# A nanobody against a heavy-metal-associated domain

Target, a heavy-metal-associated domain-containing protein from Eubacteriales: MKAVLKVSGMNDSTDIREIQNVISEIEGIIASEVALKKKEVTIIYNNMYVELESIIGRIEDLGYTVI

Starting nanobody (VHH): QVKLEESGGGSVQAGGSLRLSCAASGHIYSSDTMGWFRQVPGKEREGVARIRIGDGSTWYADSVRDRFTISQDNAKNTVYLQMNSLKLEDTAIYYCTLLRIIRGLVPTAERVWGQGTQVTVSS

This is the structural model for those sequences.
């Protein structure tokens, strides 16, 4: 399953690292990519293990906002 | 299109309580998440609490855990934020929000915001 999220609050490589780290801890995540200039987070995941709503929640728990 | 209307904001002394309400118009799906963000002028909005409509699961920011409670009344399409033991740092504009997953070949999310309601905590 592939999803693309618009995310505000990402400014530099520290933000990339934080988001990718939290996503990688989630069971069912296959890959993730952060494009700072586009304000996008792309996620490849197994939707049998995790729902997109949960992934969004983990990102927002860090202080970022999905828009 | 869903519209959100907040109410219940105001001024209160530190240690006091307020209850915010957010009424949604339009259709609400079980997969939707509703919740509250707050914003101090000059800063970015920060998440406060959220509830997933279909299963009632909740989340709270660490700064409000055990003081704030989010709840829902699905018959009224309304979520509530009970704010107890208020502190000076809770002063902010509080925004109701709804997050909806848009299904398609590549799922995305869309977010709806209310107009905001001021909460002011004084000593």
């Amino acid at each position: 399953m592939k999803a693309v999220l618009k995310v505000s609050g990402m400014n530099d490589s520290t933000d990339i690292r934080e988001i990718q780290n939290v996503i990688s801890e989630i069971e069912g995540i296959i890959a993730s990519e952060v494009a700072l200039k586009k304000k996008e987070v792309t996620i490849i995941y197994n939707n049998m293990y995790v729902e997109l709503e949960s992934i969004i929640g983990r990102i927002e728990d860090l202080g970022y906002t999905v828009i | 299109q869903v519209k959100l209307e907040e109410s219940g904001g105001g001024s209160v002394q530190a240690g006091g309580s307020l209850r915010l309400s957010c009424a949604a118009s339009g259709h609400i799906y079980s997969s939707d998440t509703m919740g509250w963000f707050r914003q101090v002028p000059g800063k970015e909005r920060e998440g406060v609490a959220r509830i997933r409509i279909g299963d009632g699961s909740t989340w709270y920011a660490d700064s409000v855990r055990d003081r704030f409670t989010i709840s829902q009344d699905n018959a009224k399409n309304t979520v509530y934020l009970q704010m107890n033991s208020l502190k000076l740092e809770d002063t902010a504009i509080y925004y109701c929000t709804l997050l909806r997953i848009i299904r398609g070949l590549v799922p995305t999310a869309e977010r709806v915001w209310g107009q905001g309601t001021q909460v002011t905590v004084s000593s």

The site joined an acidic helical face to neighboring strands. Binder CDR2 residues R50, R52 and W59 met target E51, E53, G57 and D61. In CDR3, L99 and I101 covered target L52, E53 and I56, V106 and P107 followed the N-terminal strand, and R111 reached E60, V66 and I67. Framework F37 and W113 rested on target T65.

Numbering is sequential along each chain, not by an antibody scheme. All structures and outcomes were computed, and none was measured. Each round modified the current lead, initially the starting nanobody.

## The helical face and its rim

Round 1. Introducing R50G/I101P/V106I lowered predicted affinity. The variant could not be placed reliably. Glycine removed the side chain that bridged to target D61 and hydrogen-bonded to the G57 backbone, while proline may have distorted CDR3 over L52 and E53.

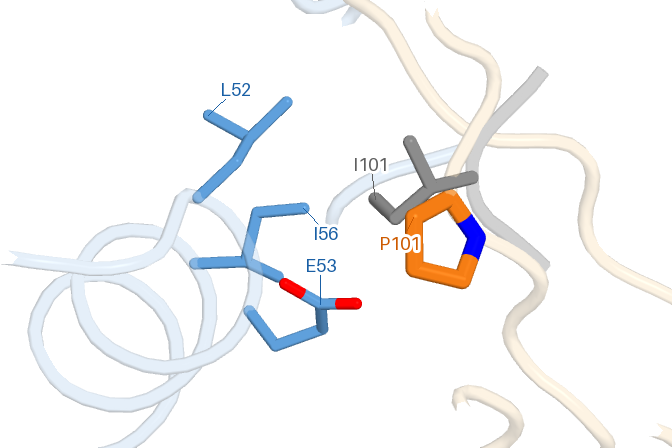
I101P, laid onto the earlier pose, near target L52, E53 and I56 (old side chain gray, new orange, target blue). Dashes in these pictures mark polar contacts in a single prediction; the description keeps to bonds found in a majority of the models.

Round 2. With L99V/R111K, the binder likely ranked below the current lead. Its pose was uncertain. Valine offers less reach toward target I56, and lysine may not reproduce arginine's combined E60 salt bridge, V66 backbone hydrogen bond and I67 contact.

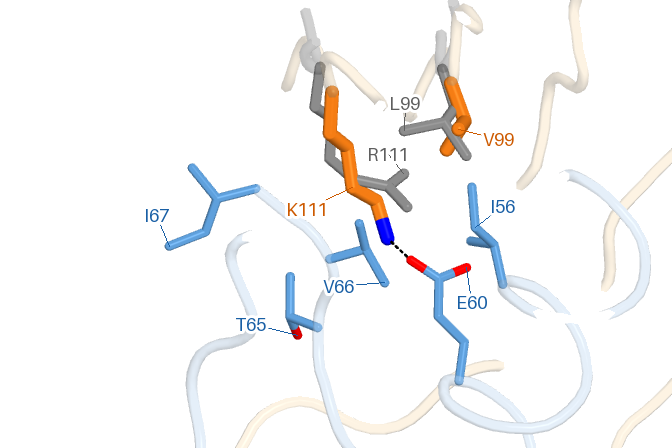
R111K and L99V with target I56, E60, T65, V66 and I67.

Round 3. Upon S31D/R52K, the modelled complex formed about as readily. Lysine kept the salt bridge to target E51 but lost contact with E53. Binder D31 put a like charge near E53, with no evident net cost. The lead stood.

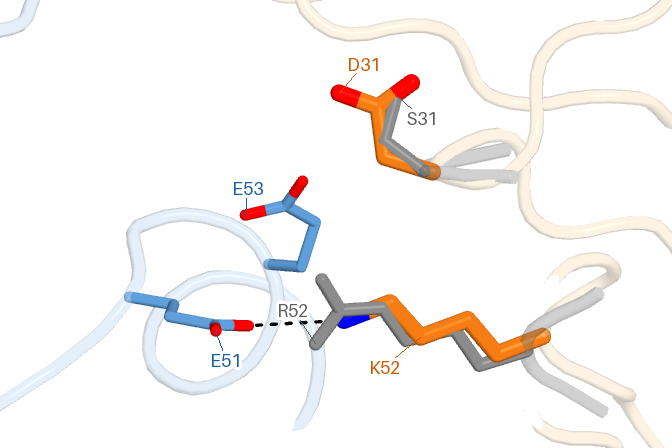
R52K and S31D with target E51 and E53.

Round 4. Versus the current lead, W59R/R103Q/A109V was predicted to be much the stronger binder. R59 replaced tryptophan's hydrogen bond and packing at target D61 with a salt bridge. Q103 gave up the bridge to E53, and V109 only grazed a hydrophobic patch around L5, L52, I56 and V66. Binder T33 gained a hydrogen bond to E53 and P107 reached L52, although contacts with target A3 and V4 were lost. This became the lead.

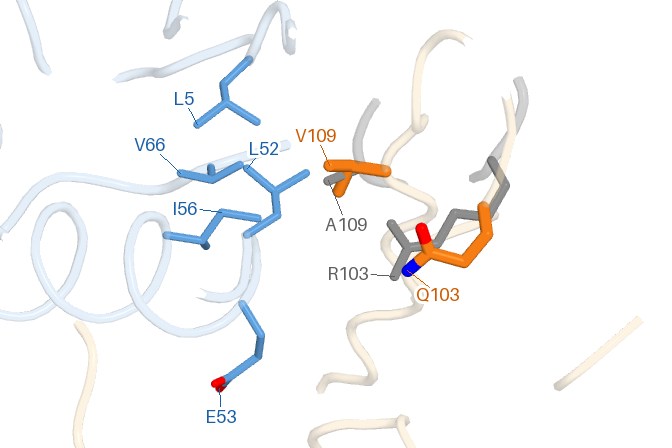
A109V and R103Q with target L5, L52, E53, I56 and V66.

Round 5. After R59W/V109A, the binder showed a large loss in computed affinity. Position 59 lost its bridge to target D61, and binder T33 and R52 lost their polar links to E53. Since Q103 remained, the previous gain apparently depended on R59, V109 or both.

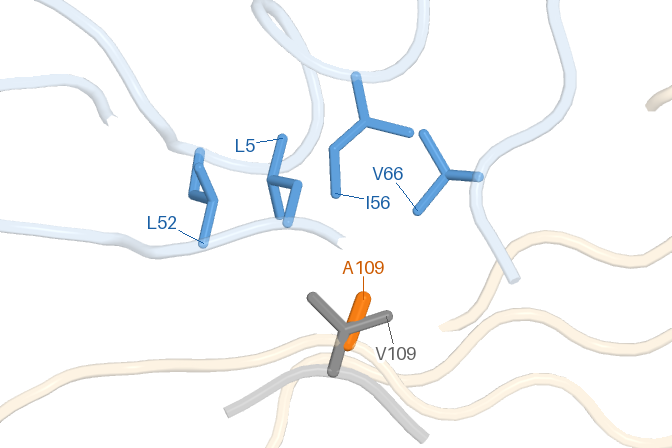
V109A with target L5, L52, I56 and V66.

Round 6. Were the binder to take on R52K/R59W/V109A, the expected result would be much weaker binding. K52 bridged only to target E51, where arginine had also reached E53, and binder F37 left T65. Restored contacts with A3 and V4 did not offset the changes.

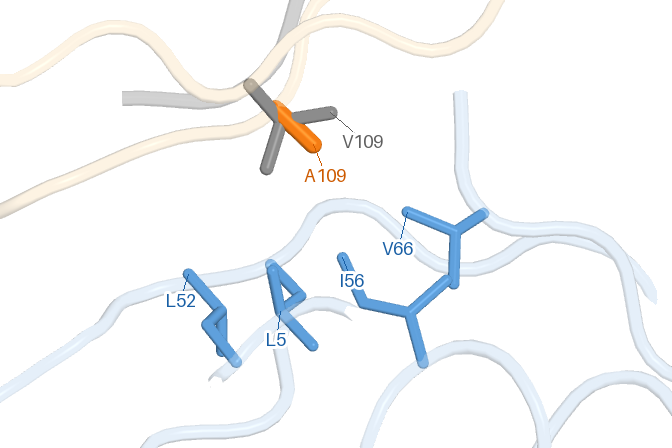
V109A beside target L5, L52, I56 and V66.

## Target E60 and the C-terminal strand

Round 7. Introducing R59Y/R111G sharply lowered predicted affinity. No dependable pose emerged. Both substitutions removed positive charges, which had paired with target D61 and E60 respectively.

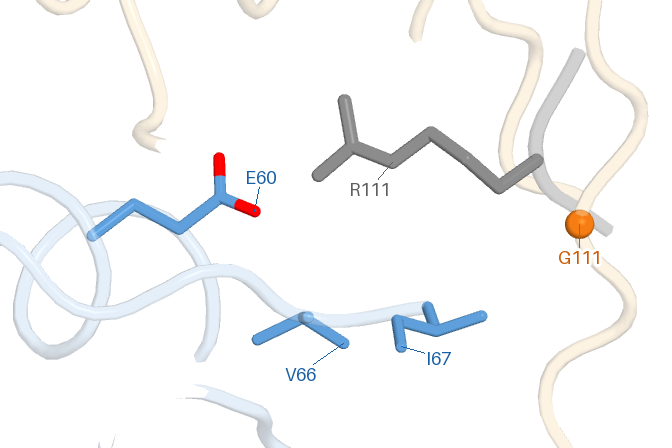
R111G with target E60, V66 and I67.

Round 8. With R52S/R111I, the binder likely ranked far below the current lead. Its placement was again doubtful. Serine cannot form salt bridges to target E51 and E53, and isoleucine's side chain can neither pair with E60 nor hydrogen-bond to the V66 backbone.

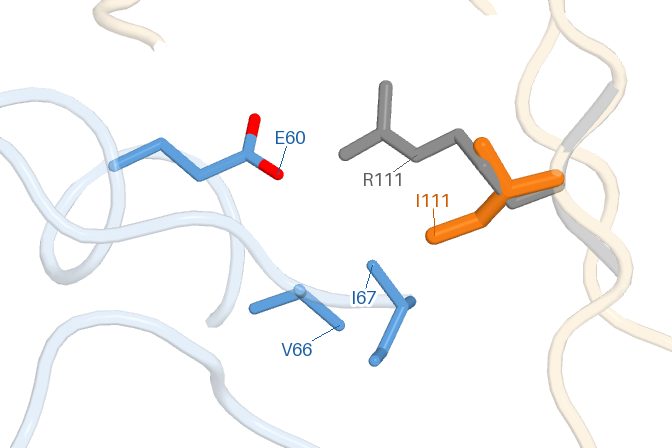
R111I, laid onto the earlier pose, near target E60, V66 and I67.

## The N-terminal strand and the hydrophobic center

Round 9. Upon R59W/P107E, the modelled complex formed more readily. E107 made backbone hydrogen bonds with target K2 and V4, hydrogen-bonded to Y45, and lay against M1, A3 and L52. Binder V106 settled along K2, A3 and V4. Proline lacks a backbone NH, so replacing it plausibly allowed fuller strand pairing, outweighing the lost bridge from position 59 to D61. Both substitutions entered the lead.

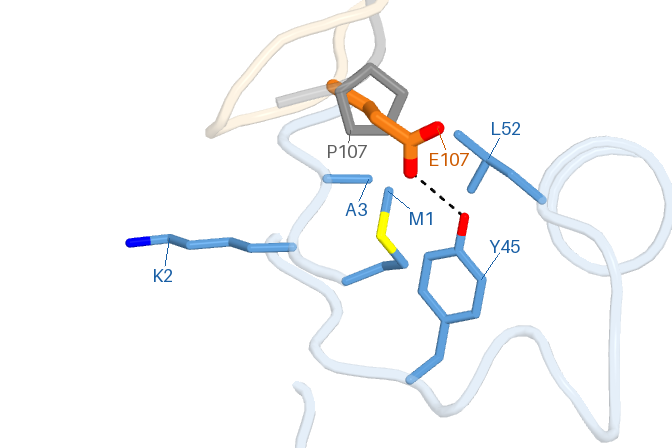
P107E with target M1, K2, A3, Y45 and L52.

Round 10. Versus the current lead, T33Y/I101W was probably a far weaker binder. The model found no convincing arrangement. Two bulky aromatics may have crowded target L52 and E53, where threonine and isoleucine had fitted.

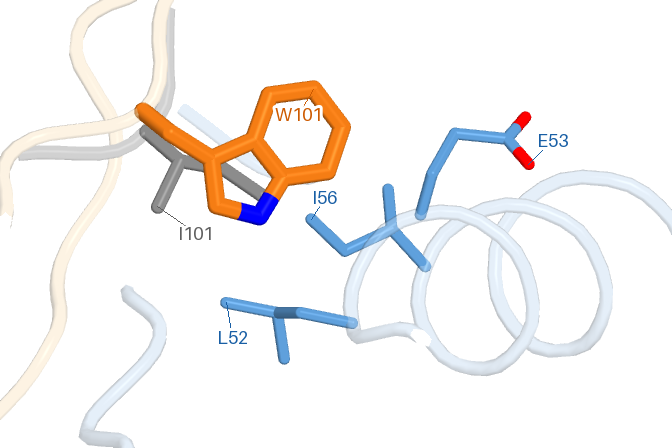
I101W with target L52, E53 and I56.

Round 11. After L99N/L105F, computed affinity fell steeply. Polar N99 only brushed target I56, which leucine had covered, and binder W113 left T65. Position 105 stayed marginal at K2, making lost hydrophobic packing the likelier cause.

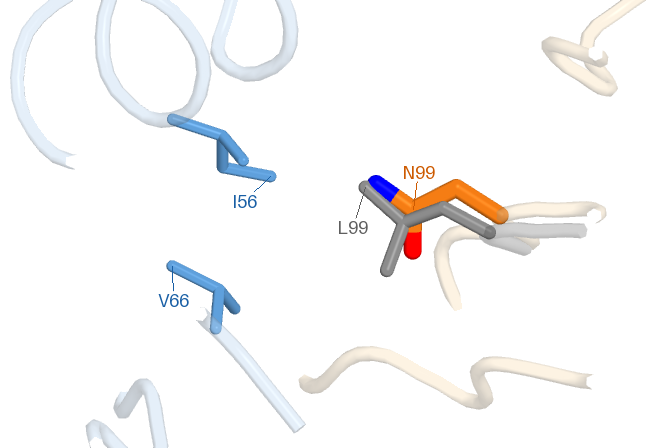
L99N with target I56 and V66.

Round 12. Were the binder to take on R52E/L99I/E107Y, a large loss of binding would be expected. E52 turned the bridge to target E51 into a like-charge approach. Y107 kept the backbone pairing but lost the Y45 hydrogen bond. I99 still met I56 and added V66, so the contacts pointed more to the other substitutions.

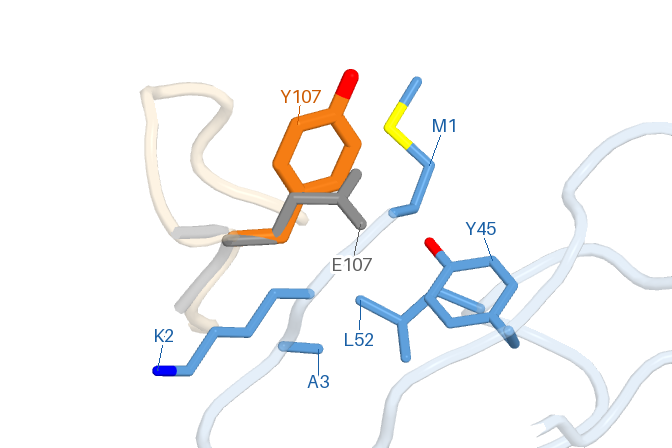
E107Y with target M1, K2, A3, Y45 and L52.

Round 13. Introducing I101V/R111N greatly lowered predicted affinity. The pose was unreliable. Valine offered less surface to target L52 and E53, and asparagine lacked the length and charge to bridge to E60.

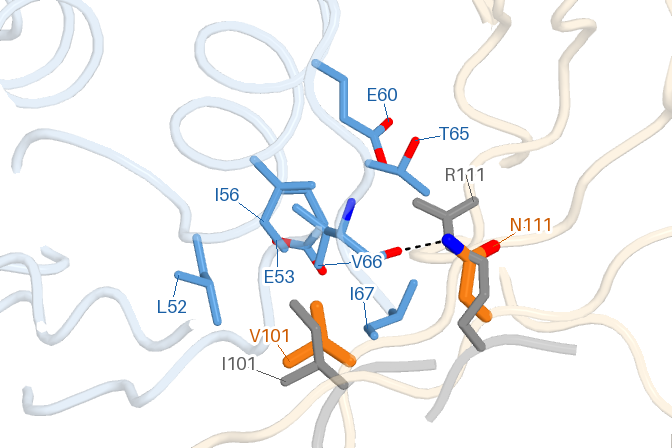
R111N and I101V with target L52, E53, I56, E60, T65, V66 and I67.

Round 14. With L99Y/I101F/E107Q, the binder likely ranked far below the current lead. F101 extended its contacts to target I56, but Y99 only skimmed that residue. Q107 preserved the backbone pairing while losing Y45 and L52, suggesting that pairing alone was not enough.

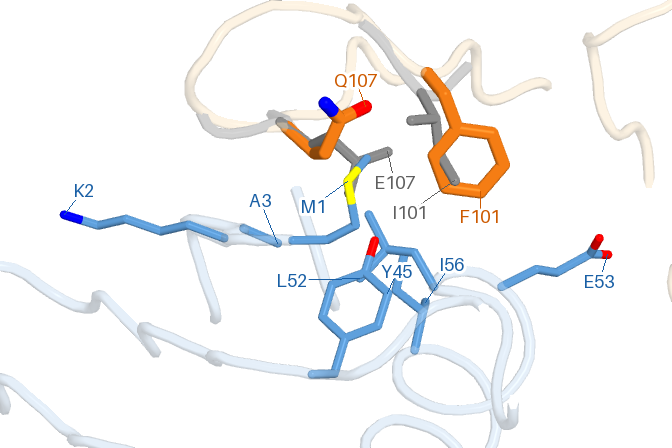
E107Q and I101F with target M1, K2, A3, Y45, L52, E53 and I56.

Round 15. Upon L99F/R111L, the modelled complex formed far less readily. No trustworthy pose was obtained. Leucine could not supply arginine's polar bonds to target E60 and V66, and phenylalanine may have fitted poorly over I56.

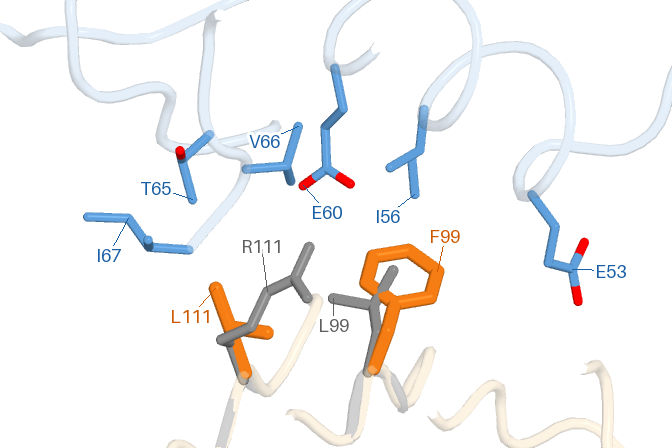
L99F and R111L, laid onto the earlier pose, near target E53, I56, E60, T65, V66 and I67.

## CDR3 and the D61 edge

Round 16. Versus the current lead, W59P/I101L was probably an equally good binder. Leucine covered target L52 and E53 as isoleucine had. P59 made no consistent contact, suggesting that tryptophan's packing against D61 had contributed little. The lead was unchanged.

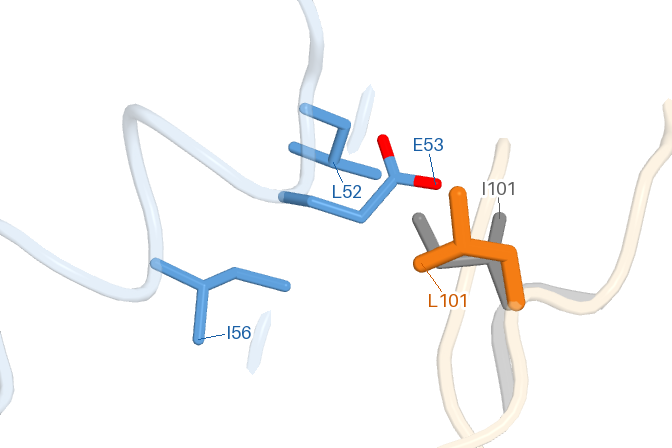
I101L with target L52, E53 and I56.

Round 17. After L99F/I101L/V106P, the binder showed a large loss in predicted affinity. All three positions kept their target partners, so the contacts did not explain the result. L101 had just been tolerated, which cast suspicion on F99 or P106.

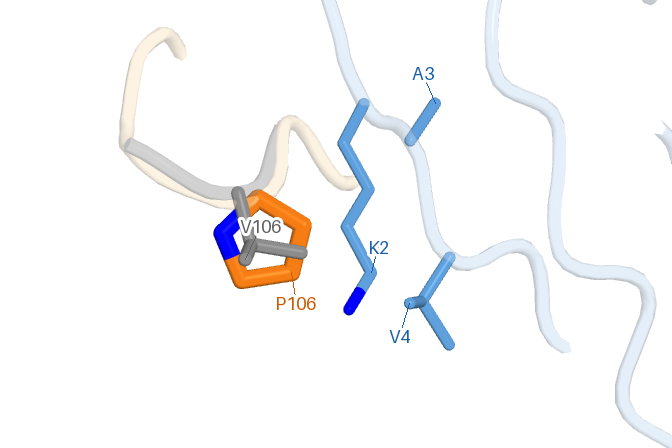
V106P with target K2, A3 and V4.

Round 18. Were the binder to take on I101R/L105P, essentially no change in binding would be expected. R101 preserved the packing against target L52 and E53 and added a salt bridge to E53, while P105 stayed peripheral. The extra bridge brought no net gain, and the lead stood.

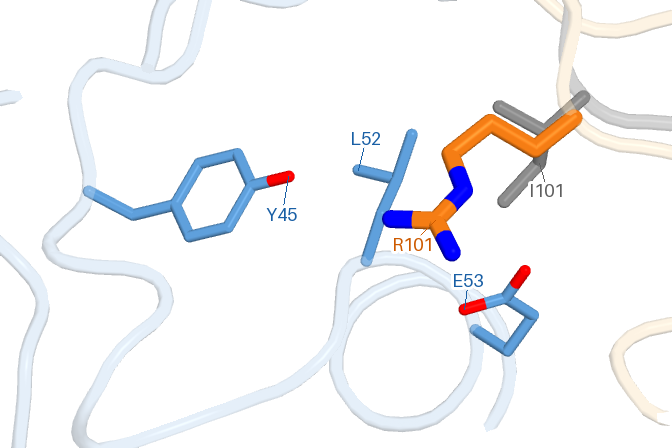
I101R with target Y45, L52 and E53.

Round 19. Introducing W59R/V106I raised predicted affinity. R59 restored the salt bridge to target D61, now alongside the strand pairing of binder E107. I106 lay against target K2 and V4 but no longer A3. The bridge was a plausible source of the gain, though neither substitution was tested alone. Both were kept.

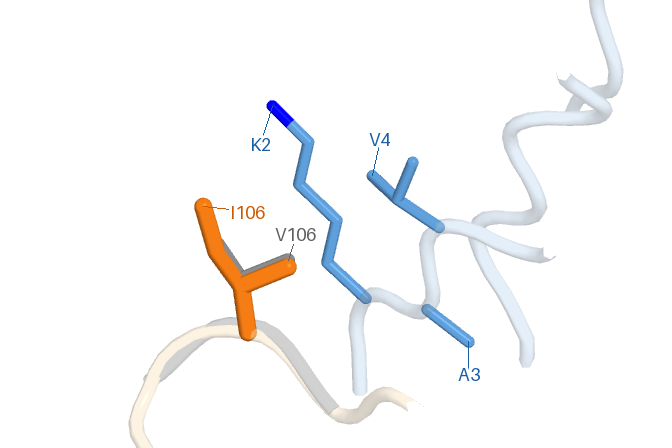
V106I with target K2, A3 and V4.

## What this target wants

The round 19 design was best overall, with a confidently modelled interface and far better predicted binding than the start. It carried W59R/R103Q/V106I/P107E/A109V.

Final sequence: QVKLEESGGGSVQAGGSLRLSCAASGHIYSSDTMGWFRQVPGKEREGVARIRIGDGSTRYADSVRDRFTISQDNAKNTVYLQMNSLKLEDTAIYYCTLLRIIQGLIETVERVWGQGTQVTVSS

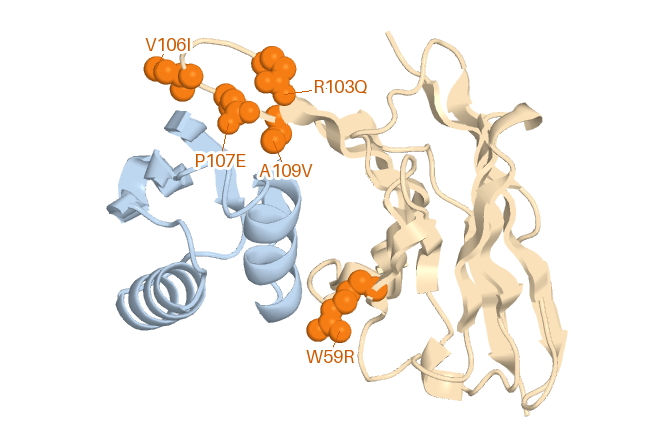
The final complex, with the target pale blue, the binder pale orange and side chains that differ from the start as orange spheres.

Because substitutions came in groups, individual preferences remain inferences. The predictions favor positive charge facing the acidic surface: binder R50 and R59 at target D61, R52 at E51, and R111 at E60. R111 also holds the C-terminal strand, and every variant replacing it, even with lysine, lost a reliable pose.

Along the target's N-terminal strand, they favor a branched aliphatic residue at binder 106 and glutamate at 107, whose backbone pairs with K2 and V4 while it also reaches Y45. In the hydrophobic center, they favor binder L99 over target I56 and V109 against V66 and I67, with framework F37 and W113 on T65. Position 101 suits isoleucine and appears to tolerate leucine or arginine, and 103 needs no charge.

The predictions argue against removing the arginine at binder 50 or 111, putting an acid at 52, replacing L99 or E107, and crowding 101 with aromatics.